The target is the bacterial regulatory protein RecX: MNKQTEYQNIFDKVIKFATLRPRSIKEIERYFNRKKTVKGVQKQLFNKLKSLGLVDDKEFARWWVDQRLTFRPKGERLLRNELRIKGISEDIISTVFEEKNVINEQKKIATNIMSKKVNQYNNLPMNKARKRAYSLLLRRGFDWDIAREVIDEFLDKK

The starting binder is a nanobody, numbered sequentially along its chain: EVQLVESGGGLVQPGGSLRLSCVGSGRGNSSYTMGWYRQAPGQEPEFLARIFDPGATRYADSVKGRFTISRDLAKSTVYLQMDYLKPEDTAVYYCNAISSPKSGIAWGQGTQVTVSS

Modelled complex:
């Protein structure tokens, strides 16, 4: 086997990885590291992936936020941390959060989570119900002020 | 090998719309991603949009909000809906198909889009 055949084999594998779903730059770099890809080959393949529209951190972040807000609702802090782990810059995160109104949607999202859990609190003393509700919303990544507003609306009015 | 044919190009006034089609033939496997690109004379090719196998889409910033990629799996066809066209959208438009691992990358011959008053 020659170097051109090895390049094509790595290309075929990374293409499969990059076409299953949008990928971040960091995810592609980690893939090359797992495959022990030589730096020169990594650069060539990365440039090819970019030219094919398979790698873009801003578009990855847009897709990630849409997926999480639709199918795995969570608060702004956890969502931001997930994007940081994926290697997305703070500038991109801030831009995408502004575009998607992530902060303005926090109360609606937290309210929806609470509506699905309210039955677990029906027979608890109010203090206990509030503590459990706070623990849930804070673990899901919501700010204290949002959690308080939502819990007050759900538990104090009921 | 996969062969791709683009169609739907033509002359349109600024602010107008066109819908491009990219029809594939000769495919043995179905799992792939398809994308749209354009090239104006003397320019480098520009990525426009891609639709991934699970249905996720990606757009270049230059066309986001104006162009929409979609597909009809039964017809082996990918579409590019282009709205609010501008003179700078004038180019030859190409589609490609990227499938793993045997087929590699297939390109169409292109279709001309001209936006002029």
């Amino acid at each position: 086997m020659n170097k051109q055949t090895e390049y094509q084999n790595i290309f075929d594998k990374v293409i499969k990885f990059a076409t299953l779903r949008p990928r971040s730059i960091k995810e592609i770099e980690r893939y090359f590291n797992r495959k022990k890809t030589v730096k020169g080959v990594q650069k060539q393949l990365f440039n090819k992936l970019k030219s094919l529209g398979l790698v873009d951190d801003k578009e990855f972040a847009r897709w990630w936020v849409d997926q999480r807000l639709t199918f795995r609702p969570k608060g702004e802090r956890l969502l931001r941390n997930e994007l940081r782990i994926k290697g997305i810059s703070e500038d991109i995160i801030s831009t995408v959060f502004e575009e998607k109104n992530v902060i303005n949607e926090q109360k609606k999202i937290a309210t929806n989570i609470m509506s699905k859990k309210v039955n677990q609190y029906n027979n608890l003393p109010m203090n206990k119900a509030r503590k459990r509700a706070y623990s849930l919303l804070l673990r899901r990544g919501f700010d204290w002020d949002i959690a308080r507003e939502v819990i007050d609306e759900f538990l104090d009015k009921k | 090998e996969v062969q791709l044919v683009e169609s739907g190009g033509g002359l349109v006034q600024p602010g107008g719309s066109l819908r491009l089609s990219c029809v594939g033939s000769g495919r043995g496997n179905s799992s792939y991603t398809m994308g749209w690109y354009r090239q104006a004379p003397g320019q480098e090719p520009e990525f426009l949009a891609r639709i991934f196998d699970p249905g996720a889409t990606r757009y270049a910033d230059s066309v986001k909000g104006r162009f929409t990629i979609s597909r009809d799996l039964a017809k082996s066809t990918v579409y590019l809906q282009m709205d609010y066209l501008k003179p700078e959208d004038t180019a030859v438009y190409y589609c490609n198909a990227i499938s793993s691992p045997k087929s590699g990358i297939a390109w169409g011959q292109g279709t001309q889009v001209t936006v002029s008053s």

Every structure here, and every gain, loss or lack of change, is computed rather than measured.

Trial 1 changes S to A at position 103 in the binder's CDR3, where serine has no lasting target contact. Computed binding holds steady, so the starting sequence remains the working design. Alanine rests against target F11, D12 and I15, apparently adding too little to matter.

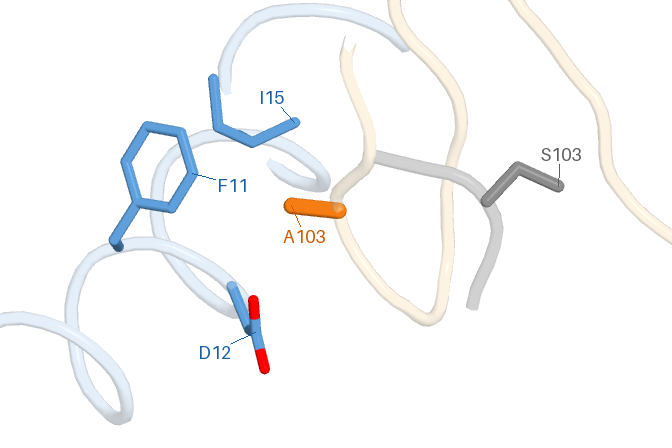
S to A at position 103 near target F11, D12 and I15, with the old side chain in gray overlaid on the new pose, the new one in orange and target residues in blue. Only one of the repeated predictions is pictured each time, with dashes for its possible hydrogen bonds; the text counts only contacts that most of the models share.

Trial 2 changes R to T at position 58 in CDR2. Arginine hydrogen-bonds to the backbone of target G53, forms a salt bridge with D56 and touches E59. Computed binding goes up sharply, and the edit is kept. Threonine meets target P22 and E59, while binder S103 gains contact with target F11 and I15. The shorter side chain may let the whole binder settle better, outweighing the lost salt bridge.

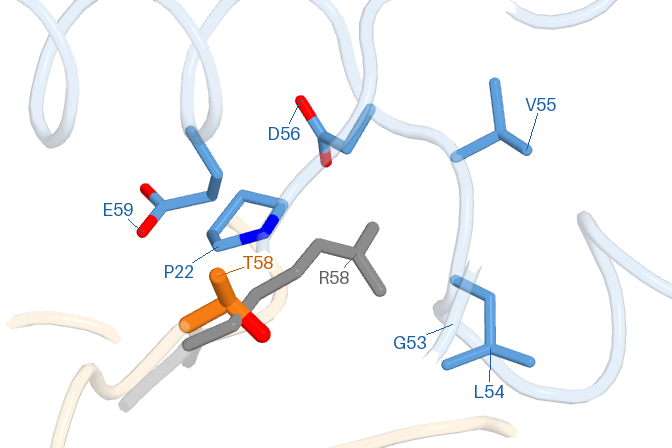
R to T at position 58, with target P22, G53, D56 and E59.

Trial 3 changes S to K at position 31, T to S at 58, S to G at 99 and P to W at 101. Binder T58 touches target P22 and E59; the others make little or no contact. Computed binding goes down, and the edits are dropped. The new serine hydrogen-bonds to target E59 but leaves P22, as does binder A56, and the other new residues find no partner. Lost packing on that proline may contribute.

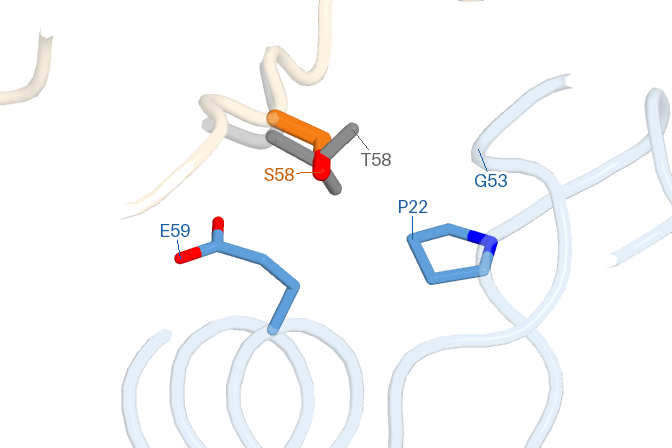
T to S at position 58, with target P22, G53 and E59.

Trial 4 changes D to V at position 53 and P to N at 54, in CDR2. Aspartate has no stable contact, and proline only grazes target L20. The pair is expected to enhance affinity and joins the working design. Valine and asparagine form backbone-to-backbone hydrogen bonds with target T19 and L20, respectively, and together pack along T19 to R21. Proline lacks a backbone NH and restricts loop shape, so its removal may permit this pairing, though neither edit is tested alone.

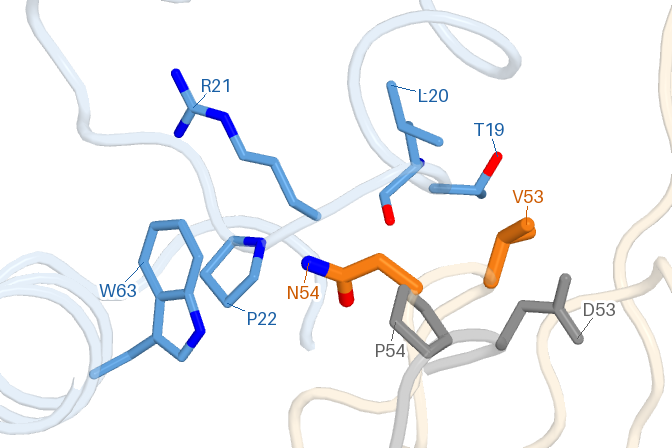
D to V at position 53 and P to N at 54, beside target T19 to P22.

Trial 5 changes T to A at position 33, P to I at 101, K to T at 102 and S to A at 103. Binder T33 touches target T19, the proline and lysine skim target D12, and the serine hydrogen-bonds to target Q8 and D12 while touching F11. Computed binding goes up, and all four carry forward. Binder A33 retains its contact, I101 hydrogen-bonds through its backbone to target K16, and A103 lies against target D12, I15 and K16. CDR3 plausibly fits this helix better, but the credit belongs to the group.

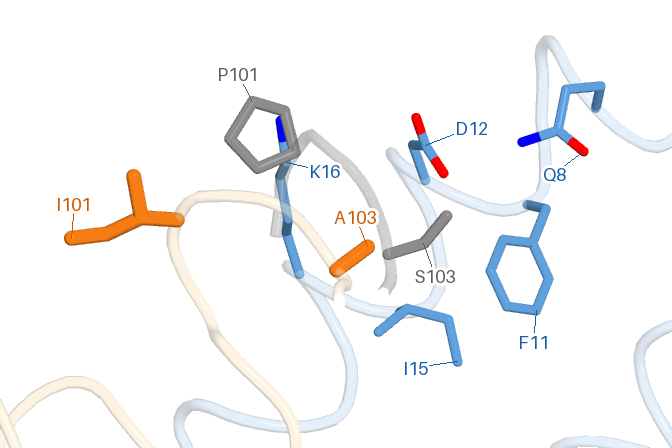
P to I at position 101 and S to A at 103, with target Q8, F11, D12, I15 and K16.

Trial 6 changes F to L at position 52 and I to T at 98. Phenylalanine covers target T19 through P22 and L54; isoleucine touches target T19, L52 and L54. Computed binding goes down steeply, and both edits are discarded. The binder can no longer be placed reliably, so its new contacts are unknown. Losing the ring while making position 98 smaller and polar probably undermines a shared hydrophobic core.

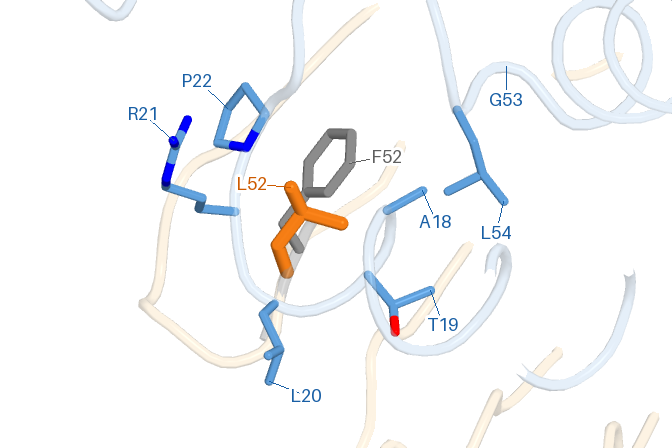
F to L at position 52, with target T19 to P22 and L54.

Trial 7 changes A to L at position 56, Y to Q at 59, I to L at 98 and S to K at 99. Alanine touches target P22 and W63, tyrosine's backbone bonds to target E59, isoleucine occupies the core, and serine brushes target I15. The set is expected to reduce affinity greatly and is rejected. The backbone bond disappears, and binder residues 52 and 98 both lose target L54, suggesting a loosened core.

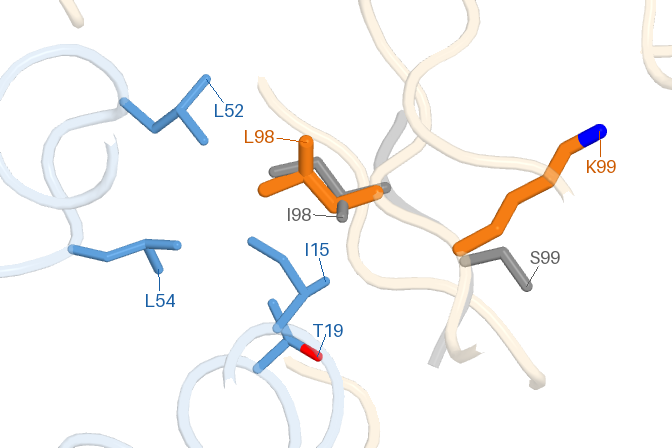
I to L at position 98 and S to K at 99, with target I15, T19, L52 and L54.

Trial 8 changes A to G at position 56, removing the methyl group that faces target P22 and W63. Computed binding is essentially unchanged, so alanine stays. Glycine only skims W63, but binder T58 picks up target P22, perhaps compensating.

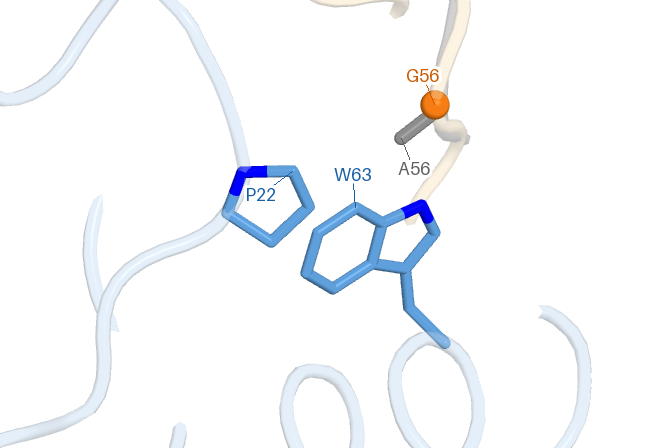
A to G at position 56, with target P22 and W63.

Trial 9 changes F to G at position 52, Y to E at 59, I to L at 98 and A to G at 103. The old residues supply the core, the backbone bond to target E59 and packing on target D12, I15 and K16. Computed binding goes far down, and the working design stands. Positions 52, 59 and 103 keep only glancing contacts, and binder N54 loses its bond to target L20. Removing the ring is a likely cause, though not an isolated one.

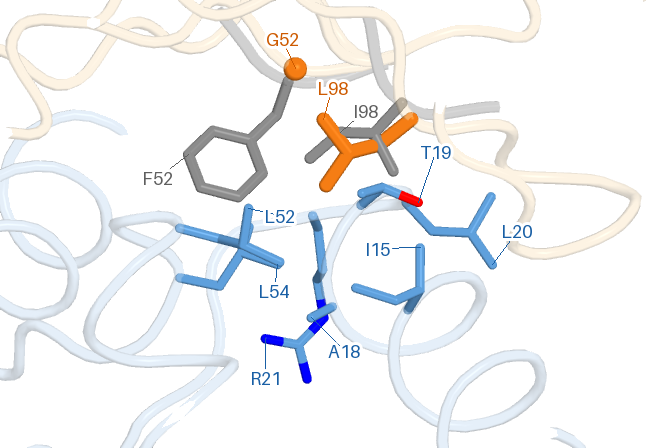
F to G at position 52 and I to L at 98, with target I15, T19, L52 and L54.

Trial 10 changes V to I at position 53, I to D at 101, T to N at 102 and A to G at 103. Valine lies on target T19 and L20, and the others face the helix from target D12 to K16. Computed binding stays level, and nothing is kept. Isoleucine preserves valine's contacts. CDR3 loses its bond to target K16, possibly offset by binder I98 reaching target I15.

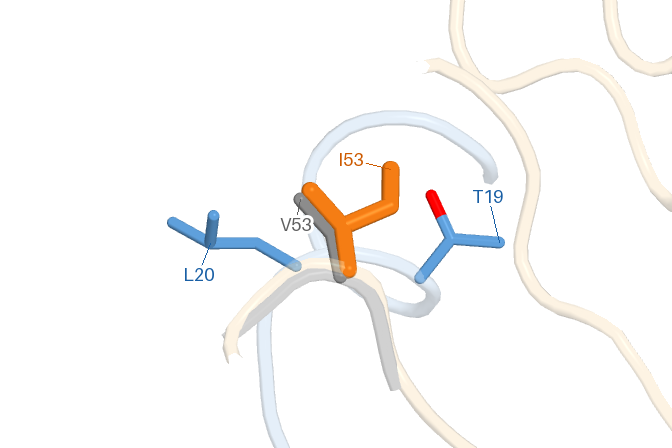
V to I at position 53, with target T19 and L20.

Trial 11 changes N to F at position 29, S to G at 30 and M to N at 34 in CDR1, plus G to H at 104 in CDR3. None consistently touches the target. Predicted affinity hardly moves, and the edits are left behind. The replacements make no steady contact either, which probably explains the indifference.

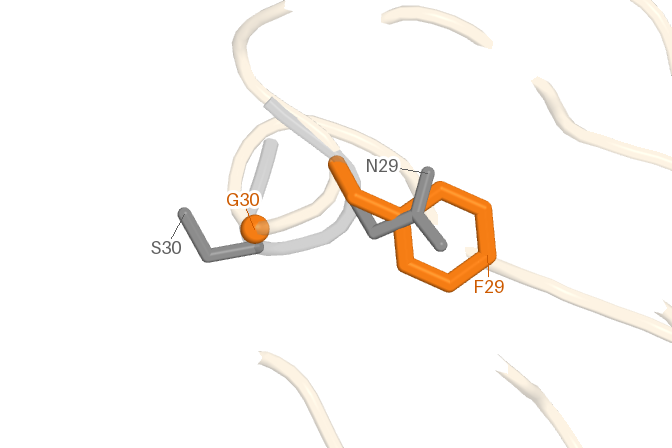
N to F at position 29 and S to G at 30, with no target residue near enough to draw.

Trial 12 changes R to N at position 50, N to Y at 54, T to S at 58 and T to I at 102. Arginine bonds to the backbone of target L52 and touches L54, asparagine lies on target L20 and R21, and binder T58 meets target E59; position 102 makes only faint contact. Computed binding is about the same, leaving the working design in place. Binder N50 bonds to the backbone of target G53 instead. Tyrosine keeps the bond to target L20, suggesting that backbone matters more than side chain at position 54.

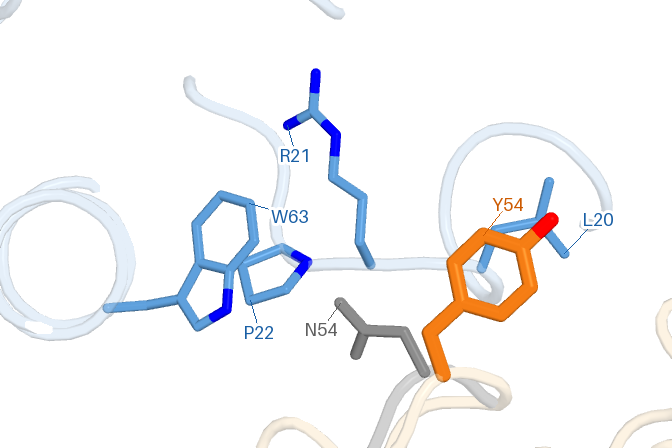
N to Y at position 54, with target L20, R21, P22 and W63.

Trial 13 changes I to M at position 101, whose backbone bonds to target K16. No real change in affinity is expected, and isoleucine remains. Methionine makes the same bond, presumably because the side chain takes no part in it.

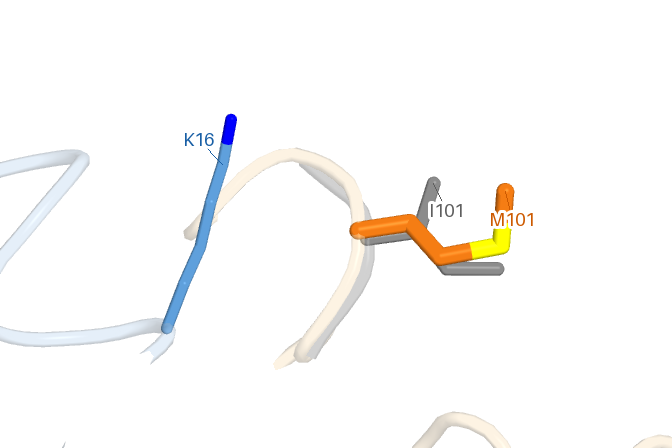
I to M at position 101, with target K16.

Trial 14 changes R to I at position 50, F to Y at 52, V to N at 53 and I to V at 105. The first three span target T19 to P22, L52 and L54, and binder I105 touches target L52. These edits are expected to reduce affinity and are set aside. Positions 52 and 53 keep their contacts, but position 50 loses its hydrogen bond, and positions 98 and 105 leave target L52. Although binder Y37 gains that leucine, thinner CDR3 packing may explain the decline.

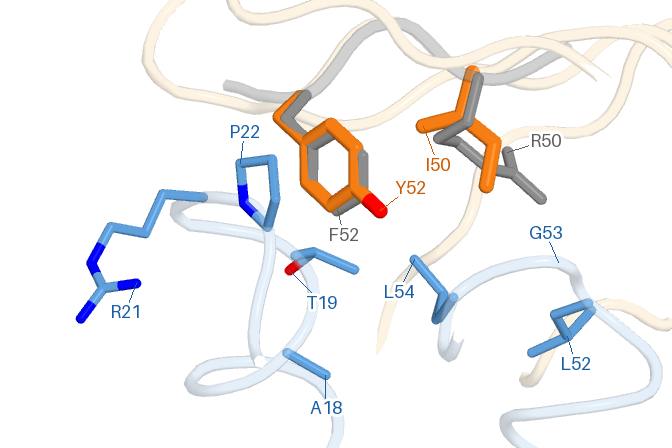
R to I at position 50 and F to Y at 52, with target T19, P22, L52 and L54.

Trial 15 changes R to F at position 50 and T to H at 102. Arginine engages target L52 and L54, while threonine brushes target D12 and K16. Computed binding shows little change, and neither edit is adopted. Histidine finds no partner, and phenylalanine sits against target T19 and L54, perhaps trading a hydrogen bond for comparable nonpolar contact.

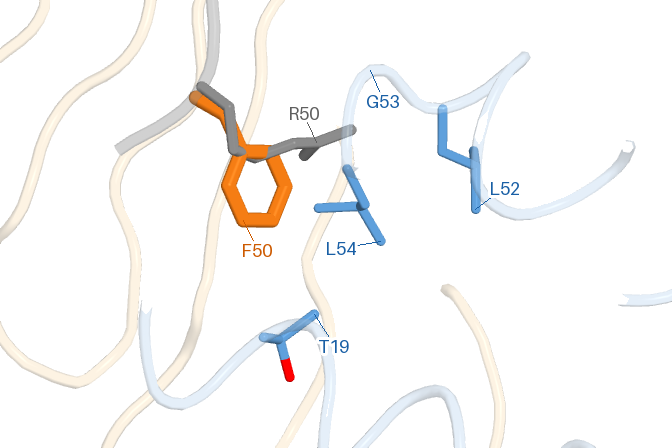
R to F at position 50, with target T19, L52, G53 and L54.

Trial 16 changes A to M at position 56, where alanine touches target P22 and W63. Computed binding goes down, so alanine is retained. Methionine touches the same residues, so the contacts do not explain the loss. Limited room would fit both glycine's neutrality and the decline in the trial containing leucine here.

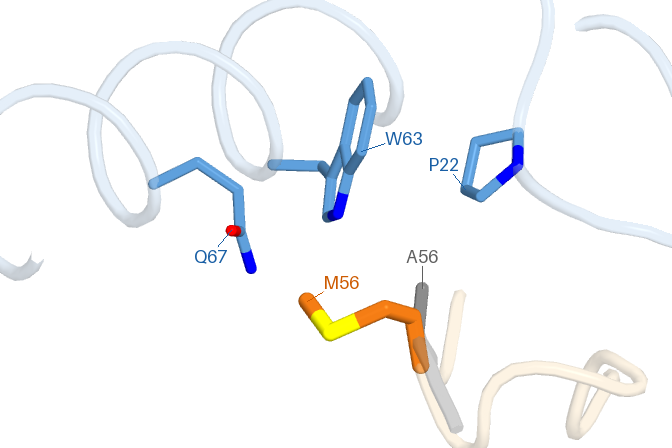
A to M at position 56, with target P22, W63 and Q67.

The best design overall is the working design from trial 5, which also carries the edits of trials 2 and 4 and is predicted to bind far better than the start: EVQLVESGGGLVQPGGSLRLSCVGSGRGNSSYAMGWYRQAPGQEPEFLARIFVNGATTYADSVKGRFTISRDLAKSTVYLQMDYLKPEDTAVYYCNAISSITAGIAWGQGTQVTVSS

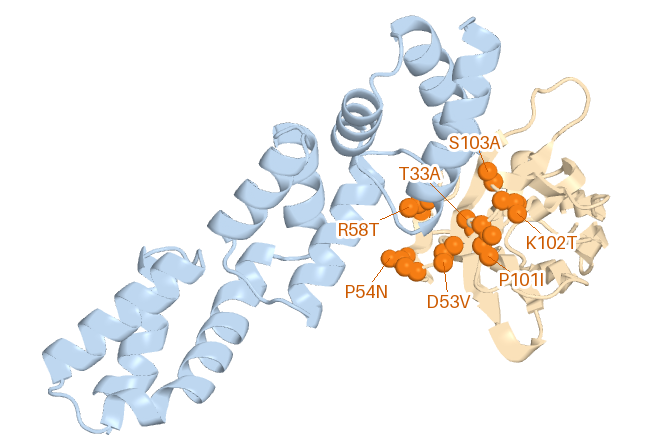
The final complex, with the target pale blue, the binder pale orange and side chains that differ from the start as orange spheres.

Against RecX, the predictions favor a hydrophobic core with an aromatic residue at binder position 52 and isoleucine at 98, covering target T19 to P22, L52 and L54. Beside it, they favor valine or isoleucine at 53 and a residue such as asparagine or tyrosine at 54, pairing backbones with target T19 and L20. They prefer threonine to arginine at 58 and a small residue at 56. A CDR3 lying along target D12 to K16 appears helpful but accepts varied side chains, as does position 50. The changes to avoid, by these predictions, are added bulk at 56 and combinations that shrink residue 52 or pull the binder's hydrophobic side chains away from target L52 and L54.